# Antibody Fv changes against a HigB family toxin

The target is a HigB family toxin from a type II toxin-antitoxin system of FCB group bacteria.

Target sequence: MRVISRKPLNEFARLYPDSQPGLSAWWKIMKAKSYERPSALKRDFPSASFIGGETTVFNIGGNKYRLVANIVYTMRTVFVEGVYTHIEYDRLTRAGLLGS

Starting Fv: VH: EVQLVESGGGLVQPGGSLRLSCAASGFTFLNIRFHWVRQAPGKGLEWVASILEYFGTTSYADSVKGRFTISADTSKNTAYLQMNSLRAEDTAVYYCARNPRGFGSGPGGTSTLLEYWGQGTLVTVSS VL: DIQMTQSPSSLSASVGDRVTITCRASQSIDDELAWYQQKPGKAPKLLIYSADFLYSGVPSRFSGSRSGTDFTLTISSLQPEDFATYYCQQAYSDVGTFGQGTKVEIK

In silico complex, binder last:
Amino acid sequence: MRVISRKPLNEFARLYPDSQPGLSAWWKIMKAKSYERPSALKRDFPSASFIGGETTVFNIGGNKYRLVANIVYTMRTVFVEGVYTHIEYDRLTRAGLLGS
Amino acid sequence: EVQLVESGGGLVQPGGSLRLSCAASGFTFLNIRFHWVRQAPGKGLEWVASILEYFGTTSYADSVKGRFTISADTSKNTAYLQMNSLRAEDTAVYYCARNPRGFGSGPGGTSTLLEYWGQGTLVTVSS
Amino acid sequence: DIQMTQSPSSLSASVGDRVTITCRASQSIDDELAWYQQKPGKAPKLLIYSADFLYSGVPSRFSGSRSGTDFTLTISSLQPEDFATYYCQQAYSDVGTFGQGTKVEIK
């Protein structure tokens, strides 16, 4: 997949260094694979959540971190919305700021 | 419909201060960045500052650091630009702009992609 | 400090012509380049994001491409409404940087 971009991952890892191994693993898989549909993605990321629209949420470092992305399968492109702690993710969810 | 409306522009003397406002309406989502972009008469676009509305994270161009402060009031869906120690080179039309959803616009993102723009407000710094 | 060098600074073309505008980044910005259209007295409008993605409602005659740090905006068949100034912008850093602009005049 084309990933736009690695920068949110690098900035988050600077703030939360224990996220680096999980974010690096996610990046390597996404750059190496080409997913045509959500079911193909789910095979490599079984804990991924598909929430409204094209938004996909990945668990990073177990349940510590969430990577939120918008995936356009027809263009083989992943847009990184951001990386969050689970606390930040919960706040955004309660505020209606994630998904559709 | 999404709208951004700038206000607070005017004539000010060098060394003076001015506060710009950007009122946002028609958005169905709240946690994206406000940006200020300026354009001097007959010149190109210059990015000035941004704030991540919900978390308060800010960034500034070097040309305005220490003189300008961006802030937001999430209850009013409004951003502000406090401009102090104004100089003649700060004369410009000031645009408010916002990021699209899903382009590093959330916490931990740093994107400066600008989807929505206001009409601009003119600031003139002259003796 | 990422600099964006845009060329040409202006051009004149006829309706139906193919127009090409280029932008070079001083360092890698991956695909995080946008193109904007600005008409006199108006705010800019987003045309292309992420180097080659067409923004919603933008006519298909507009396209973007990337080769390394070189980026191109192409208008395949220039229309009268395309008279405007075009800006590239790197969206890679937390401090946005615009090219100096290209004024497109229709003969």

The starting site spans a strand surface around Arg2 and Phe79, nearby Lys7, and a hydrophobic patch at Leu92 and Leu97. Antibody residues carry HC (heavy chain) or LC (light chain); unprefixed residues are the target's. Numbering is sequential along each chain. All structures and effects here are model predictions, plausible but unverified by experiment.

## LC Tyr49 to Leu, LC Ser93 to Trp

Framework LC Tyr49 rests against Phe79, and LC Ser93 in CDR-L3 grazes Lys7. The mutant is predicted to be harmless but no better, so the start remains the running best. LC Leu49 only brushes Ile4, and LC Trp93 gains little despite its size.

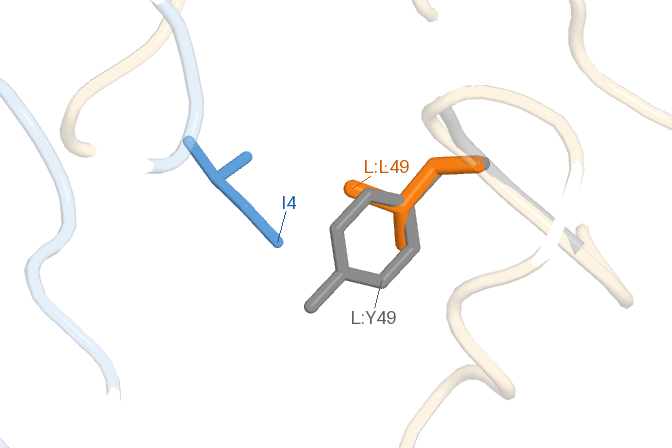
LC Tyr49 to Leu near Ile4, with the old side chain overlaid in gray, the new in orange and target residues in blue. In every panel, a dashed line is a polar contact in that particular model; the text counts only contacts that most of the models share.

## HC Ile32 to Ser, HC Tyr54 to Phe

HC Ile32 in CDR-H1 has no stable contact, while HC Tyr54 in CDR-H2 covers Leu92 and Leu97. The modelled interaction gets stronger, and both changes are kept. HC Phe54 retains those leucines and adds packing and a backbone hydrogen bond with Arg91. Losing the hydroxyl may suit this greasy patch, though HC Ser32 could contribute indirectly.

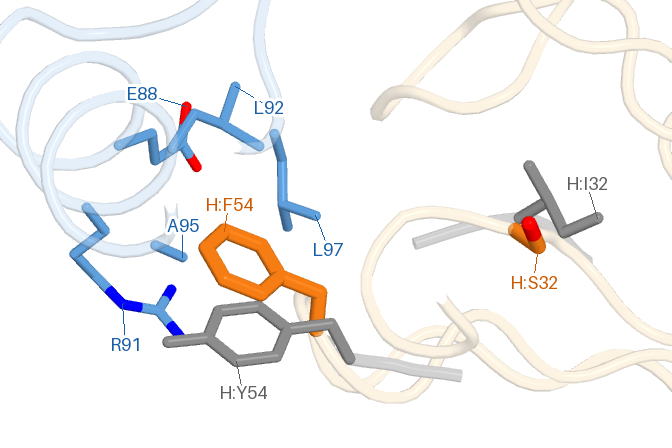
HC Tyr54 to Phe and HC Ile32 to Ser, with Arg91, Leu92 and Leu97.

## HC Phe103 to Val, HC Gly104 to Arg, HC Gly106 to Asn, LC Asp52 to Gln

In CDR-H3, HC Phe103 meets Phe79, and the glycines skim the Glu81 region. LC Asp52 in CDR-L2 salt-bridges Arg2. This set is predicted to weaken binding greatly and is dropped. No reliable placement emerges; lost aromatic packing, charge pairing or loop flexibility could each be responsible.

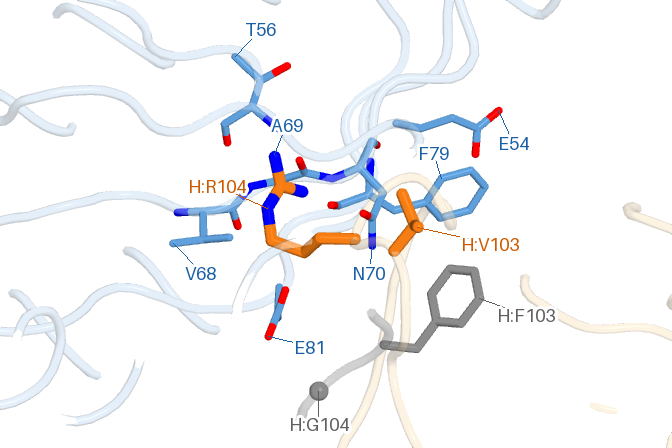
HC Gly104 to Arg and HC Phe103 to Val, overlaid on the earlier pose near Phe79 and Glu81.

## HC Gly109 to Tyr, LC Asp30 to Asn

HC Gly109 in CDR-H3 has no lasting partner, and LC Asp30 in CDR-L1 just reaches Ser5. Expected affinity hardly moves, so neither is kept. HC Tyr109 lies against Pro8 and Glu81, but HC Pro107 loses Tyr84, perhaps offsetting the gain.

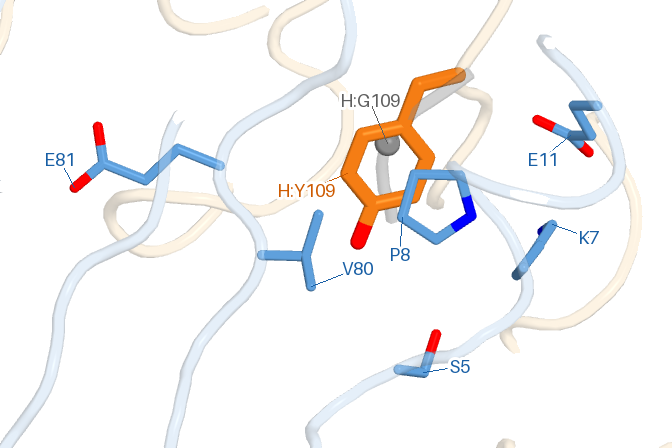
HC Gly109 to Tyr beside Pro8 and Glu81.

## HC Leu30 to Lys, LC Phe53 to Leu

HC Leu30 in CDR-H1 touches Leu97, and LC Phe53 in CDR-L2 spans Arg2, Met75, Thr77 and Phe79. The pair is predicted to strengthen binding and becomes the running best. HC Lys30 still touches Leu97, while LC Leu53 keeps only Met75. Elsewhere, HC Arg101 gains a hydrogen bond to Thr55, but the changed residues' own contacts do not explain the improvement.

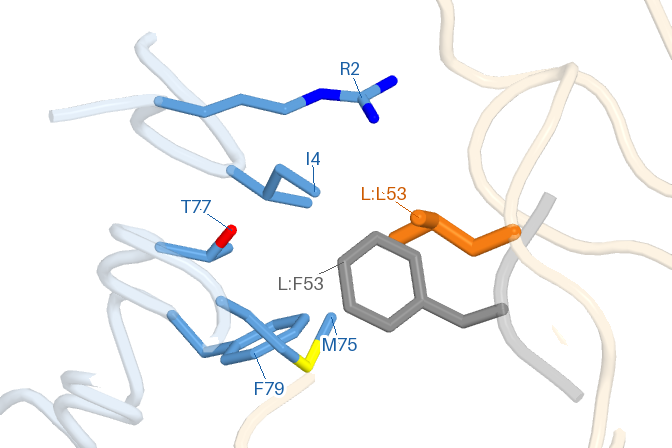
LC Phe53 to Leu among Arg2, Met75, Thr77 and Phe79.

## HC Arg33 to Pro, HC Thr110 to Ile, LC Leu53 to Tyr, LC Tyr55 to Lys

HC Thr110 in CDR-H3 hydrogen-bonds to Lys7, and LC Leu53 touches Met75; HC Arg33 (CDR-H1) and LC Tyr55 (CDR-L2) lack steady partners. The mutant is expected to enhance affinity, and all four changes carry forward. LC Tyr53 covers Arg2, Ile4, Thr77 and Phe79 and hydrogen-bonds to Thr77, while HC Ile110 holds Lys7 through a backbone bond. The ring's broad coverage may help, but its share is not isolated.

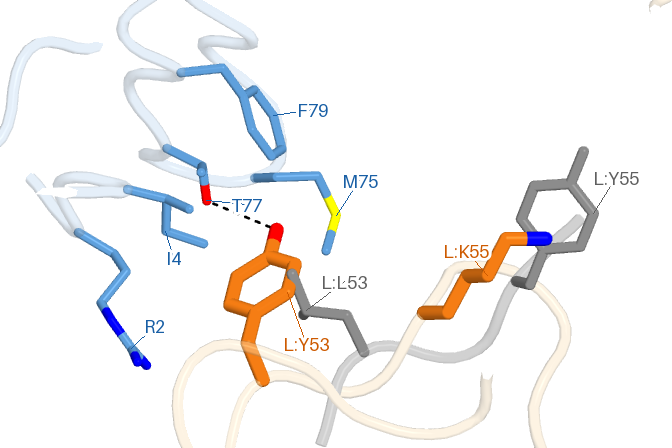
LC Leu53 to Tyr and LC Tyr55 to Lys, with Ile4, Thr77 and Phe79.

## HC Phe29 to Ser, LC Tyr53 to Phe

HC Phe29 in CDR-H1 contacts Glu81, and LC Tyr53 has its Thr77 hydrogen bond. Predicted binding is about level, and the running best stands. HC Ser29 loses contact, while LC Phe53 covers Ile4, Met75, Thr77 and Phe79, suggesting the hydroxyl is dispensable.

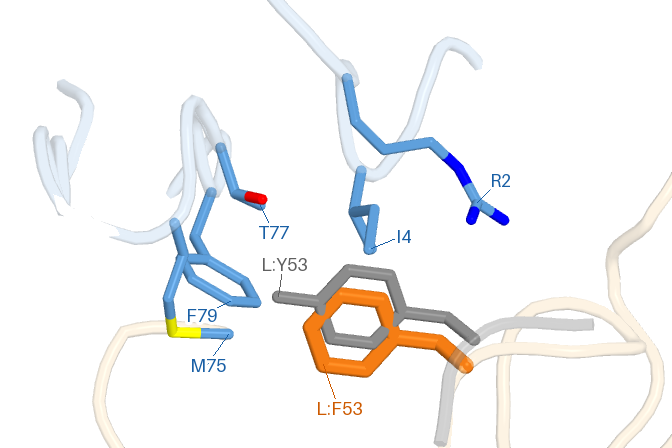
LC Tyr53 to Phe near Ile4, Thr77 and Phe79.

## LC Tyr49 to Phe, LC Ala91 to Thr

LC Tyr49 now sits against Ile4 and Phe79, and LC Ala91 in CDR-L3 brushes Lys7. Together the changes are predicted to be helpful, and both are adopted. Their contacts stay the same, but HC Ser105 gains a backbone-to-backbone hydrogen bond with Glu81, so the benefit may come from subtle reseating.

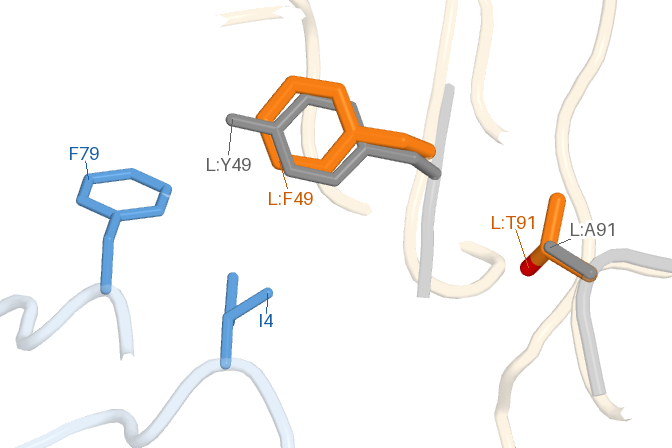
LC Tyr49 to Phe and LC Ala91 to Thr, with Ile4 and Phe79.

## HC Ser105 to Lys, LC Tyr53 to Leu

HC Ser105 in CDR-H3 bonds to the Glu81 backbone, and LC Tyr53 covers Ile4, Thr77 and Phe79. The modelled interaction gets much weaker, and the mutant is discarded. HC Lys105 loses that bond and approaches the like-charged Lys7, while LC Leu53 reaches only Met75 and Phe79. Leucine here accompanied an earlier improvement, so repulsion is a plausible contributor.

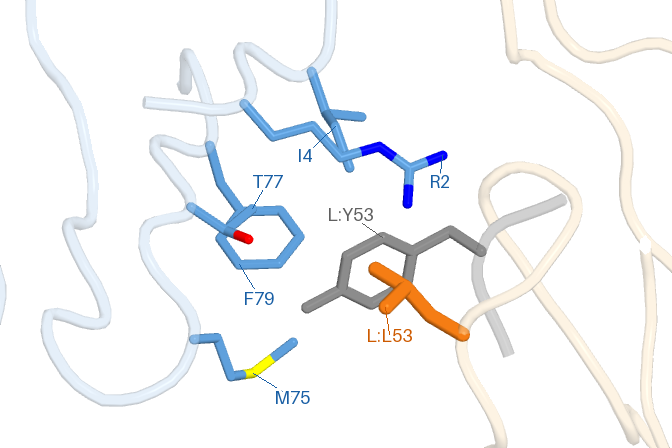
LC Tyr53 to Leu near Ile4, Met75 and Phe79.

## HC Gly109 to Ser, LC Tyr53 to Asn

HC Gly109 grazes Glu11, and LC Tyr53 lies across the strand surface. This pair is expected to reduce affinity sharply and is not kept. HC Ser109 contacts Glu11, but LC Asn53 merely skims Arg2, Ile4 and Met75. A small polar side chain probably covers this largely hydrophobic surface poorly.

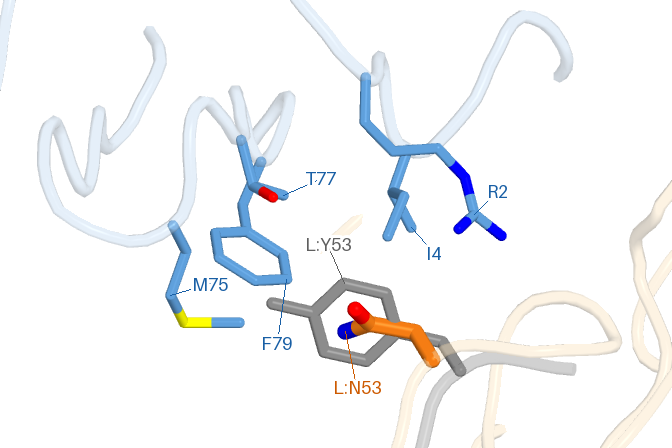
LC Tyr53 to Asn near Arg2, Ile4 and Met75.

## HC Ser105 to Gly, LC Tyr53 to Phe

The old residues hold the Glu81 backbone and the strand surface, respectively. The changes are predicted to be harmless, without displacing the running best. LC Phe53 preserves the packing, and HC Gly105 only brushes Glu81 and Tyr84, so that backbone bond seems optional.

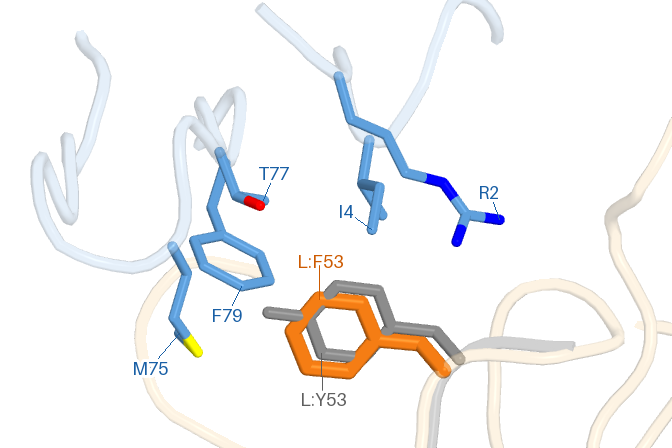
LC Tyr53 to Phe with Ile4, Met75, Thr77 and Phe79.

## HC Thr28 to Asp, HC Pro107 to Val

HC Thr28 in CDR-H1 grazes Ser100, and HC Pro107 in CDR-H3 leans on Leu15. Modelled binding is essentially unchanged, and neither is retained. HC Asp28 has no steady contact, while HC Val107 still meets Leu15, which apparently accepts either small nonpolar residue.

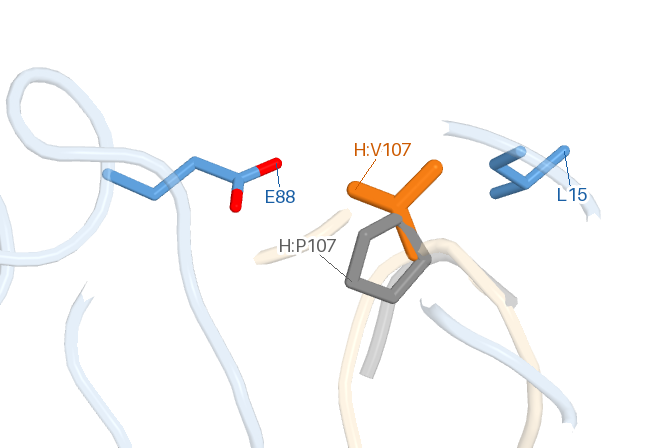
HC Pro107 to Val near Leu15 and Glu88.

## HC Ser105 to Arg, LC Thr91 to His

HC Ser105 bonds to the Glu81 backbone, and LC Thr91 lightly touches Lys7. The mutant is predicted to be harmful and is set aside. HC Arg105 keeps that bond and salt-bridges Glu11, but presses against the positive Lys7; LC His91 loses contact. HC Ile110 and LC Glu32 both release Lys7, possibly outweighing the new bridge.

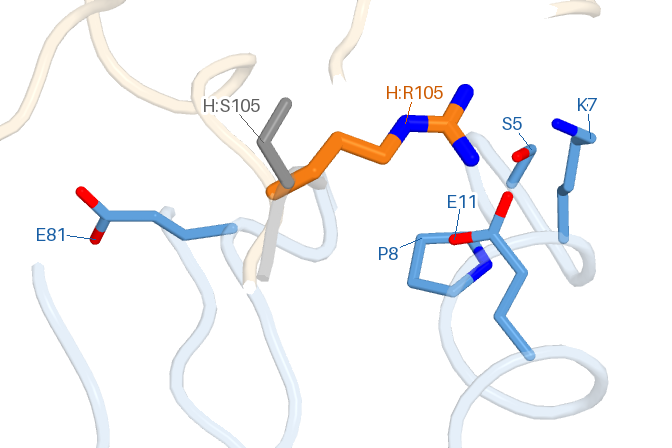
HC Ser105 to Arg among Lys7, Pro8, Glu11 and Glu81.

## HC Phe54 to Trp, HC Phe55 to Glu, HC Arg101 to Gln, LC Tyr92 to Leu

The CDR-H2 phenylalanines cover the patch around Leu92, HC Arg101 in CDR-H3 bonds to Thr55 and salt-bridges Glu81, and LC Tyr92 in CDR-L3 brushes Lys7. Predicted binding weakens drastically, and the running best stays. The model cannot place this mutant reliably. Putting an acid near Glu88 and removing the bridge are both plausible causes.

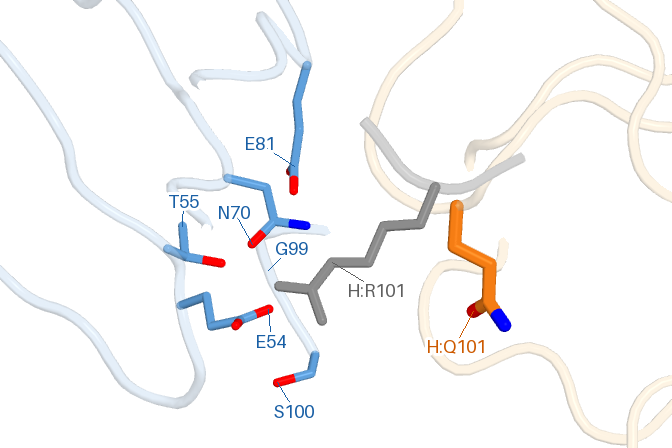
HC Arg101 to Gln, overlaid on the earlier pose near Thr55 and Glu81.

## HC Gly104 to Leu, LC Ser93 to Asn

HC Gly104 pairs backbone to backbone with Val80, and LC Ser93 grazes Lys7. No clear change in affinity is expected, and neither is adopted. LC Asn93 stays peripheral, while HC Leu104 trades the bond for packing against Glu81, perhaps an even exchange.

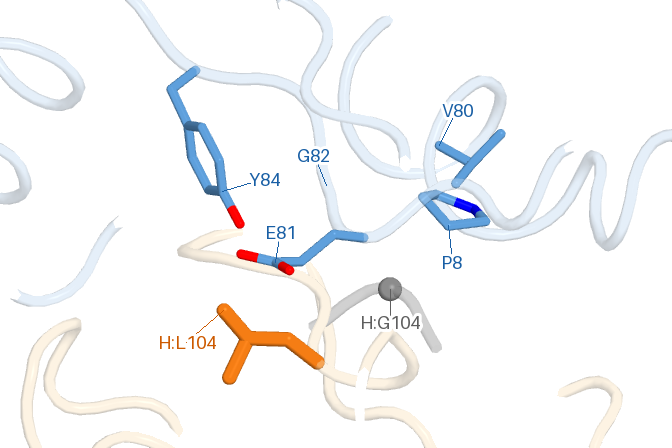
HC Gly104 to Leu beside Val80 and Glu81.

## HC Arg101 to Leu, HC Gly104 to Asn

HC Arg101 engages Thr55 and Glu81, and HC Gly104 engages Val80. The modelled interaction gets weaker, so the pair is dropped. HC Asn104 keeps Val80 and adds hydrogen bonds to Ser5 and Glu81, but HC Leu101 has no lasting contact. Losing the arginine's charge pairing is the likelier cost.

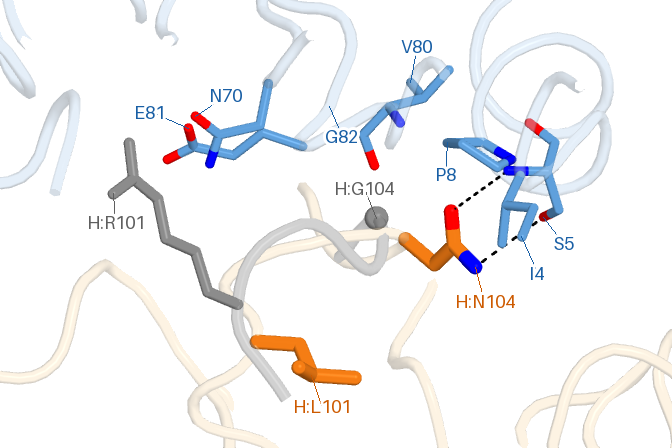
HC Gly104 to Asn and HC Arg101 to Leu, with Ser5, Val80 and Glu81.

## HC Phe55 to Tyr, HC Gly104 to Leu, HC Ser105 to Arg, LC Asp52 to Glu

HC Phe55 contacts Tyr84, Glu88 and Leu92, HC Gly104 and HC Ser105 pair with the target backbone, and LC Asp52 bridges Arg2. The set is predicted to weaken binding severely and is discarded. LC Glu52 keeps its bridge, but HC Tyr55 hardly reaches the target, both backbone bonds vanish, and HC Arg105 moves to Phe12. Adjacent bulky residues may displace CDR-H3.

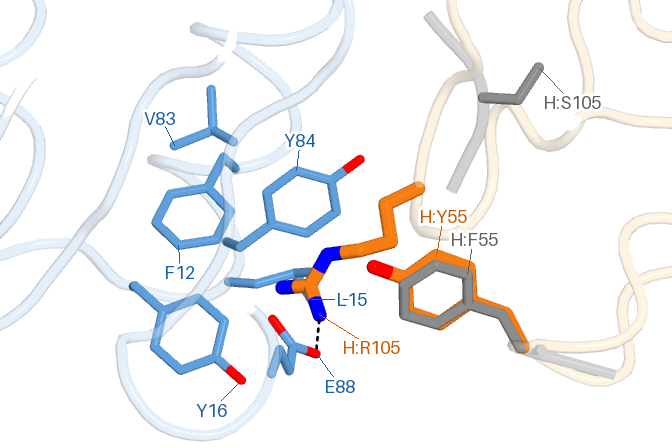
HC Ser105 to Arg and HC Phe55 to Tyr near Phe12, Tyr84 and Glu88, with the old binder overlaid.

## The resulting design and the target's preferences

The overall best is the running best formed by LC Tyr49 to Phe and LC Ala91 to Thr. It is predicted to bind far more strongly than the start, with a confidently modelled interface.

Final Fv: VH: EVQLVESGGGLVQPGGSLRLSCAASGFTFKNSPFHWVRQAPGKGLEWVASILEFFGTTSYADSVKGRFTISADTSKNTAYLQMNSLRAEDTAVYYCARNPRGFGSGPGGISTLLEYWGQGTLVTVSS VL: DIQMTQSPSSLSASVGDRVTITCRASQSIDDELAWYQQKPGKAPKLLIFSADYLKSGVPSRFSGSRSGTDFTLTISSLQPEDFATYYCQQTYSDVGTFGQGTKVEIK

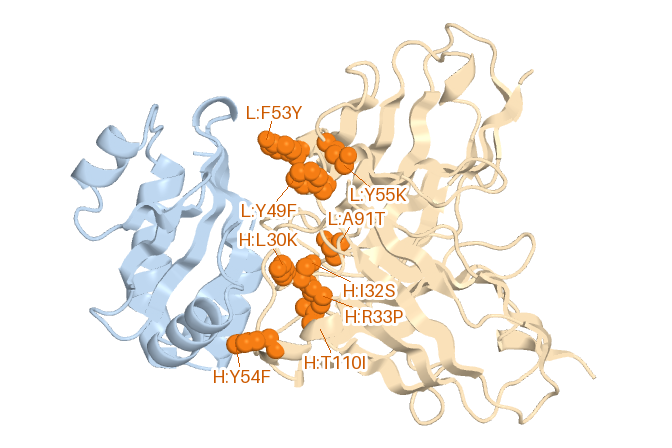
The final complex, with the target pale blue, the binder pale orange and side chains changed from the start as orange spheres.

The predictions favor aromatic coverage of two patches: Tyr or Phe at LC 53, with LC Phe49 and HC Phe103, over Ile4 and Phe79; and HC Phe54 and HC Phe55 around Leu92. They also favor complementary charges: HC Arg101 against Glu81, LC Asp52 against Arg2, and LC Asp94 against Lys7. CDR-H3 follows the backbone of Val80 and Glu81, with Ser or Gly suiting HC 105 and Pro or Val at HC 107 meeting Leu15.

They disfavor positive side chains at HC 105, near Lys7, a small polar residue at LC 53, and replacing HC Arg101 with a neutral residue. Because every change came with others, these single-position preferences remain inferences.